Client: The target is a CBS domain-containing protein from Streptomyces: MTLVQMHSRSTSTNAVPRTVTDATDSAGPQVWDAMTVEVALSVMAAARTAHLVVCDEDGQYTDLVTQARLTAVRDSPEYTDRVRLRDISDDGGPFASPLTTVAEAEHAMRHQRLGALPVVDEHGNALGVVVLSR

The starting design is a 65-residue minibinder: PTRAERLRRFLRHLVANYREQARERGGPFGPDEIVDPYVYDPDYGYAFVRMSAEAIENVAEAVAQ

Predicted structure:
């Protein structure tokens, strides 16, 4: 599914469109990919967060994981409490650049049915997460 | 110890590290400030968890039972 950027032609607003960097103040926890799935689920439950941003040892974004996805992994027959986030990585999902507008990000998220979209800069650093309002 | 006890111990150690950071800087973090608690756990190894102070306070509440 391709990230679709939509710039609404109803540009009657006088305000400059906000970028995702202006709207990323709901950052979820960020963890290294060496963390086990078991610990990650406990962190998310205790922190009351719906997702984790995963990065490698160099601090590069690698994945965004949800409680539902990790619960599915934990319920699999091959699961052990030694399975790590790096073991389930799928080359990362879609992400937005810091220059993406909030409207473009929300449109792409609805089109791709994403509840959260990481914002990743040109150096691979996760800056935050966009979460859909409503 | 059971798996649940090991996980609670891990979370308590994470919270303890966060509170030590607050003491070292001379006061509490605001809820939106980003903190980087760090813990070594004999079963889970090293963990570095970057999160808001509000998120780690939720962890503290969860393990305080």
């Amino acid at each position: 599914m391709t990230l679709v950027q939509m710039h609404s032609r109803s540009t009657s607003t006088n305000a400059v469109p906000r970028t995702v960097t202006d709207a990323t103040d709901s950052a979820g926890p960020q963890v290294w990919d060496a963390m086990t799935v078991e610990v990650a689920l406990s962190v998310m439950a205790a922190a009351r967060t719906a997702h984790l941003v995963v990065c490698d040892e160099d601090g590069q974004y690698t994945d965004l994981v949800t409680q539902a996805r990790l619960t599915a992994v934990r319920d699999s027959p091959e699961y052990t409490d030694r399975v790590r986030l790096r073991d389930i990585s799928d080359d990362g999902g879609p992400f937005a650049s810091p220059l993406t507008t909030v409207a473009e990000a929300e449109h792409a998220m609805r089109h791709q049915r994403l509840g959260a979209l990481p914002v990743v800069d040109e150096h691979g650093n996760a800056l935050g997460v966009v979460v859909l309002s409503r | 110890p059971t798996r649940a006890e090991r996980l609670r111990r891990f979370l308590r150690h994470l919270v303890a590290n966060y509170r030590e950071q607050a003491r070292e800087r001379g006061g509490p973090f605001g809820p939106d400030e980003i903190v980087d608690p760090y813990v070594y756990d004999p079963d889970y190894g090293y963990a570095f968890v970057r999160m808001s102070a509000e998120a780690i306070e939720n962890v503290a509440e969860a393990v305080a039972q």

Where do they meet?

Consultant: A binder strand pairs with the target strand Q30 to W32. The binder's first helix lies against target helix residues E38, V39, S42 and V43, while its second covers target A46, A47 and R48. All structures and binding changes here are computed predictions, not measurements.

Client: The first trial makes V49I and V59F. Binder V49 rests on target V31, and binder V59 on target A46 and A47. Is this an upgrade?

Consultant: No, it's a large predicted downgrade. No reliable pose emerges, so contacts cannot explain it, though phenylalanine may be too bulky at 59.

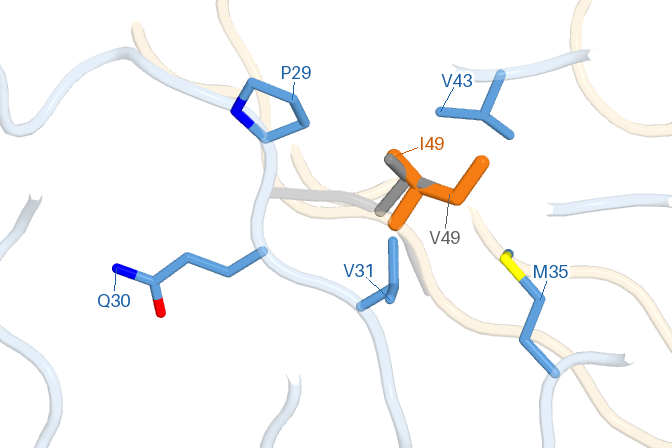
V49I near target P29, Q30, V31, M35 and V43, with the old side chain gray, the new one orange and target residues blue. In every panel, a dashed line is a polar contact in that particular model; the text counts only contacts that most of the models share.

Client: Binder L7 touches target E38 and V39, and binder Y44 shares that valine. Could L7Y with Y44F weaken the interaction?

Consultant: Yes, it is predicted to weaken it greatly. The binder cannot be placed with confidence, and either substitution could be responsible.

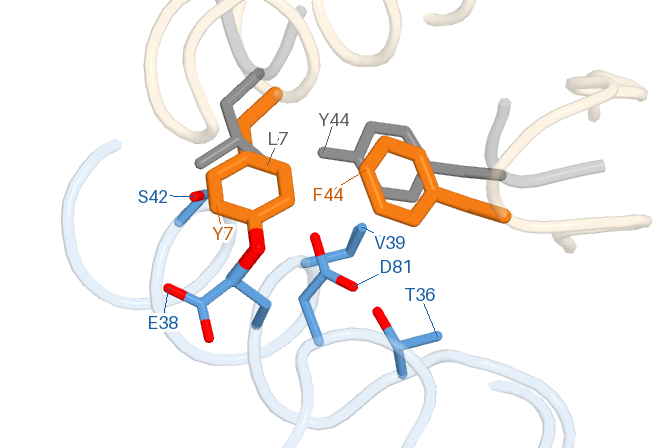
L7Y and Y44F near target T36, E38, V39, S42 and D81.

Client: At those same positions, do L7V and Y44N weaken or strengthen binding?

Consultant: They weaken predicted binding. Both new residues only graze the target, and neither reaches its V39. Losing that hydrophobic cover probably outweighs new contacts from binder F10 and N58.

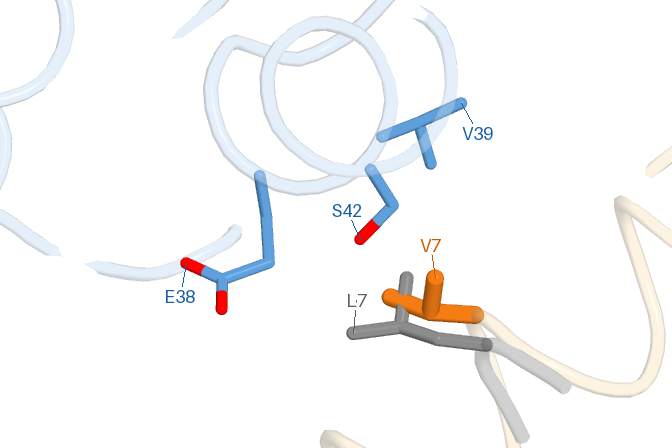
L7V near target E38, V39 and S42.

Client: Binder R3 touches target E38 and forms a salt bridge with target D81; binder F48 and V49 lie on target W32 and V31. Good or bad: R3Y, F48V and V49L?

Consultant: Very bad, by prediction. Binder Y3 hydrogen-bonds to target E38 and S42, and both strand positions keep their partners. But the salt bridge disappears and binder L11 leaves target V43, which may explain the drop.

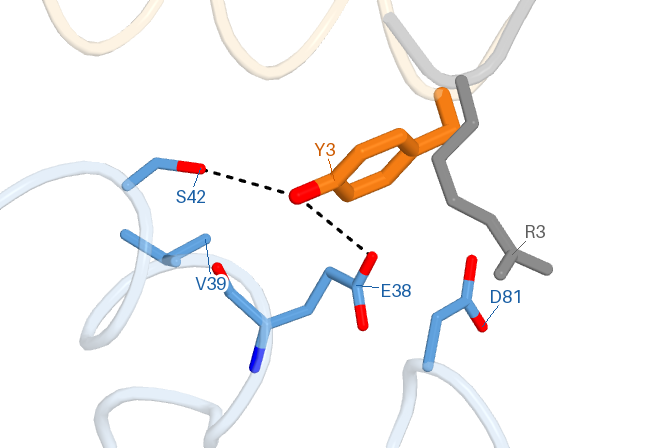
R3Y near target E38, V39, S42 and D81.

Client: Binder I34 has no stable contact, while N58 and V59 cover target A46 to R48. Are I34P, N58H and V59I an upgrade?

Consultant: Yes, a predicted upgrade, and all three enter the working design. Binder P34 meets target A27, and binder M51 gains target A47. Binder H58 and I59 preserve hydrogen bonds to the target backbone at A47 and A46. Added nonpolar packing may help, but no single substitution can take the credit.

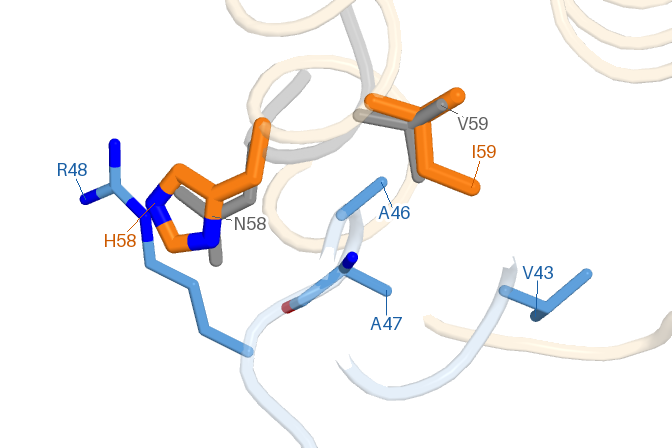
N58H and V59I near target V43, A46, A47 and R48.

Client: Could F48I, H58A and I59F weaken the interaction? The old residues contact target W32 and A46 to R48.

Consultant: Yes, a severe weakening is expected. There is no dependable pose. Both trials with F59 end this way, which suggests crowding without isolating it.

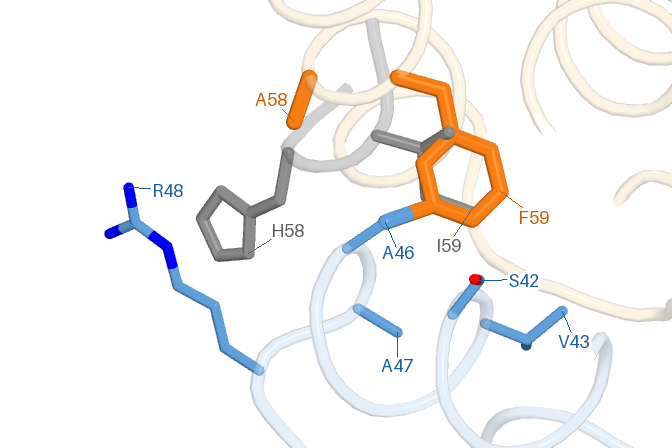
I59F and H58A near target S42, V43, A46, A47 and R48.

Client: Neither binder R19 nor P37 consistently touches the target. Do R19E and P37T weaken or strengthen binding?

Consultant: They strengthen modelled binding, and both join the working design. Neither new residue holds a target contact, but binder F48 now reaches target Q30 and V31 as well as W32. Replacing proline, which lacks a backbone NH, might settle the binder's sheet, though the contacts establish no cause.

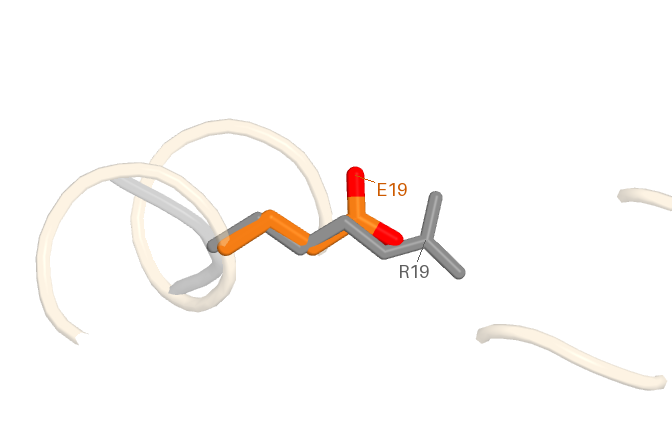
R19E, with no target residue close enough to draw.

Client: Binder S52 makes a backbone hydrogen bond with target A27, and binder H58 and I59 hold target A46 to R48. Good or bad: S52K, H58E and I59M?

Consultant: Bad, with a large predicted loss. Binder K52 gains a salt bridge to target D25, but the hydrogen bonds to the target backbone vanish at all three positions, as does binder E61's salt bridge to target R48. One new charge pair apparently cannot replace them.

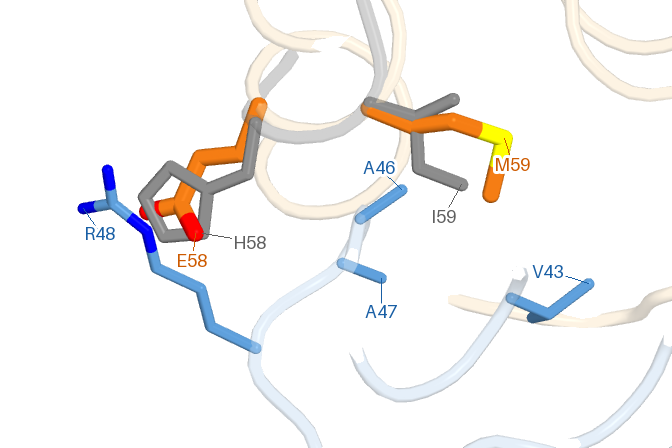
I59M and H58E near target V43, A46, A47 and R48.

Client: Binder L7 now lies against target E38, V39 and S42, and binder A62 against target A46. Are L7K and A62F an upgrade?

Consultant: No, the prediction is a sideways move, so neither is kept. Binder K7 trades target V39 for a salt bridge with target E38, while binder F62 stays on target A46. Gains and losses may cancel.

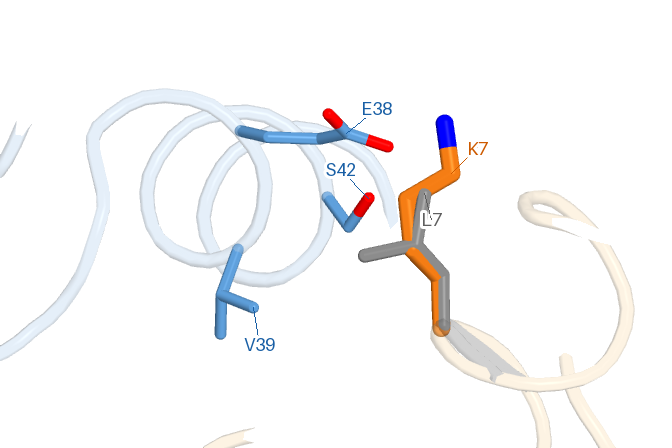
L7K near target E38, V39 and S42.

Client: Binder L11 sits on target V43, and binder V49 on target V31. Could L11F and V49H weaken the interaction?

Consultant: Yes, sharply, according to the prediction. Binder F11 keeps target V43, but binder H49 only brushes the target strand, and binder Y44 loses the hydrogen bond it now makes to target E38. A polar ring probably suits position 49 poorly, though the bulkier F11 may contribute.

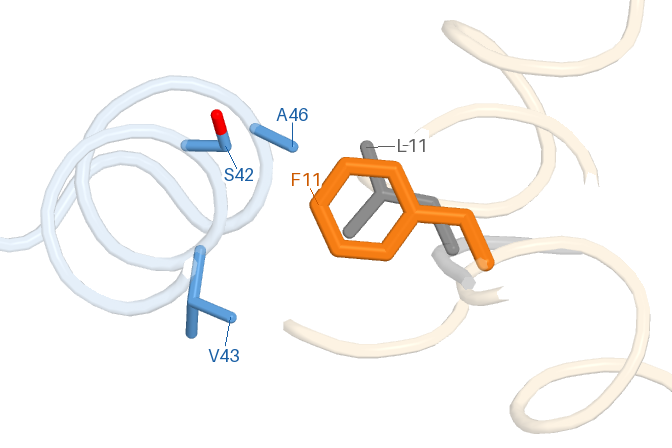
L11F near target S42, V43 and A46.

Client: The binder's own A47 skims target W32 and M35, while its R50 and I59 bond backbone to backbone with target Q30 and A46. Do A47I, R50L and I59K weaken or strengthen binding?

Consultant: They greatly weaken predicted binding. With no trustworthy pose, the cause is uncertain; a charge in the nonpolar spot at 59 is one candidate.

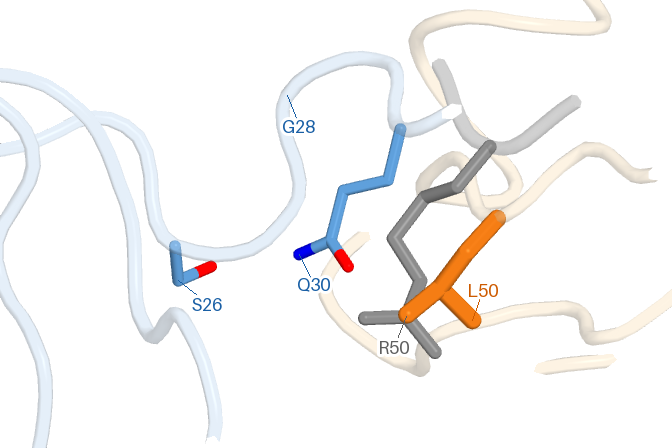
R50L near target S26, G28 and Q30.

Client: Good or bad: L11I, H58Q and I59Y, replacing residues on target V43 and A46 to R48?

Consultant: Bad, by a wide computed margin. Binder Y59 hydrogen-bonds to target S42 and V43, but the bonds to the target backbone at A46 and A47 are gone, and binder I11 hardly makes contact. The large ring may displace the second helix.

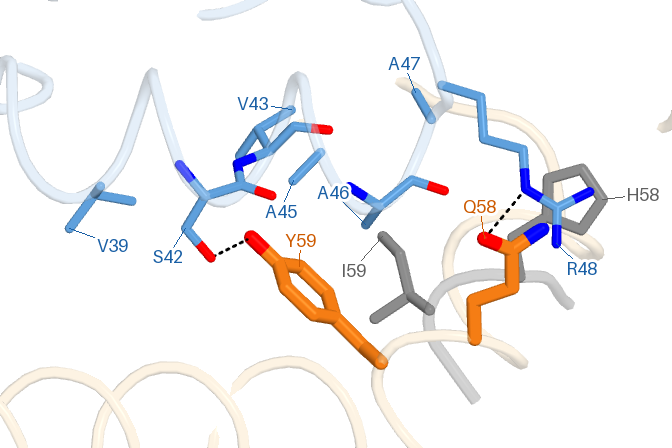
I59Y and H58Q near target S42, V43, A46, A47 and R48.

Client: Binder R6 grazes target E38 and D81, binder F48 spans target Q30 to W32, and binder I59 covers target A46 and A47. Are R6K, F48L and I59V an upgrade?

Consultant: No, a predicted downgrade. Binder V59 keeps the same partners, but K6 has none and L48 retains only target W32. Reduced coverage of the strand is a plausible reason.

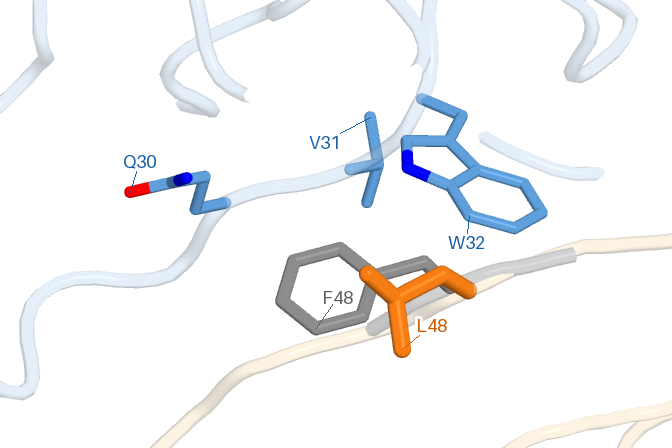
F48L near target Q30, V31 and W32.

Client: Could R6Y and L11K weaken the interaction? They replace that lightly engaged arginine and the leucine on target V43.

Consultant: Yes, they are expected to weaken it. Binder Y6 settles on target V39, while binder Y44 loses target E38 and V39. Binder K11 hydrogen-bonds to target S42, perhaps a poor exchange for leucine's hydrophobic contact.

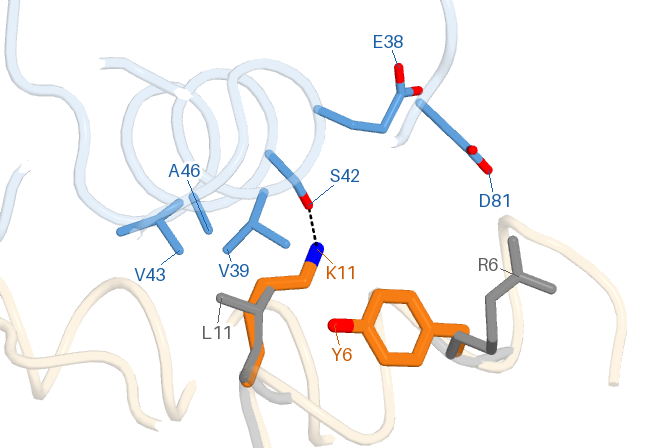
L11K and R6Y near target E38, V39, S42, V43, A46 and D81.

Client: Binder Y38 and F48 both touch target W32, and binder E61 pairs with target R48. Good or bad: Y38M, F48D and E61K?

Consultant: Bad for predicted binding. Binder M38 and K61 hold no contact, and D48 makes only a backbone hydrogen bond with target W32. Lost aromatic packing and the broken salt bridge could both matter.

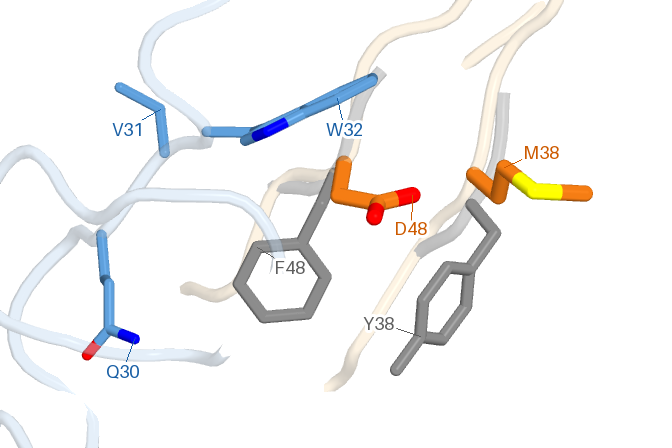
F48D and Y38M near target Q30, V31 and W32.

Client: Binder R3 forms salt bridges with target E38 and D81, and binder L7 covers target E38, V39 and S42. Do R3I and L7F weaken or strengthen binding?

Consultant: They weaken computed binding. Binder F7 keeps leucine's partners, but I3 scarcely reaches target D81, and binder Y44 loses target E38. Removing the positive charge beside two acids is the likely cost.

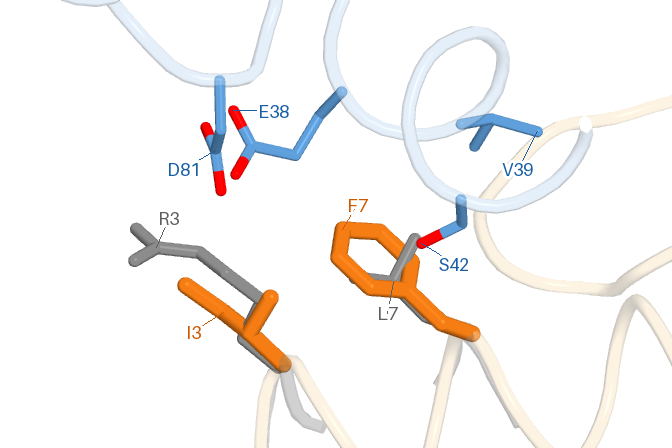
L7F and R3I near target E38, V39, S42 and D81.

Client: Which design comes out best overall?

Consultant: The working design carrying R19E, I34P, P37T, N58H and V59I. Its interface is confidently modelled, and it is predicted to bind far better than the start: PTRAERLRRFLRHLVANYEEQARERGGPFGPDEPVDTYVYDPDYGYAFVRMSAEAIEHIAEAVAQ

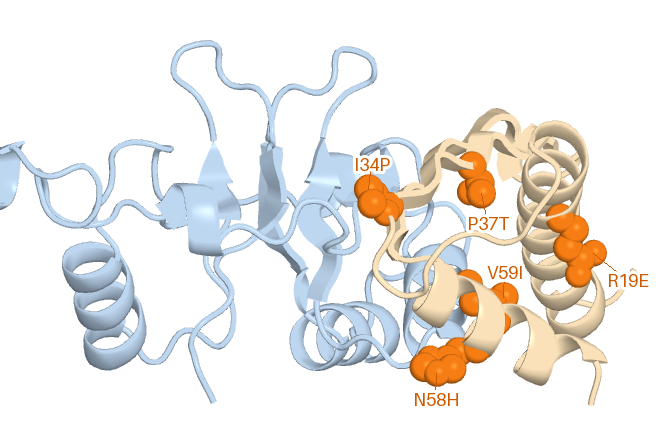
The final complex, with the target pale blue, the binder pale orange and side chains that differ from the start as orange spheres.

Client: What does this target want from a binder?

Consultant: Substitutions always come in groups here, so each preference is an inference. Along the target's A27 to W32, the predictions favor backbone pairing through binder positions 50 and 52, aromatics at 38 and 48, valine at 49 and nonpolar packing from P34 and M51. They also favor binder E19 and T37 together, away from the interface.

Against the target helix, they favor leucines at binder 7 and 11, with F10 and Y44, to cover target V39 and V43, although lysine at 7 is tolerated alongside F62. Binder R3 suits target E38 and D81, and binder E61 suits target R48. At target A46 and A47, they favor histidine at binder 58 and a compact, branched isoleucine at 59.

They disfavor rings or long side chains at 59, polar replacements at 11, 48 and 49, losing the charge at 3, and giving up hydrogen bonds to the target's A46 and A47 backbone for new contacts elsewhere.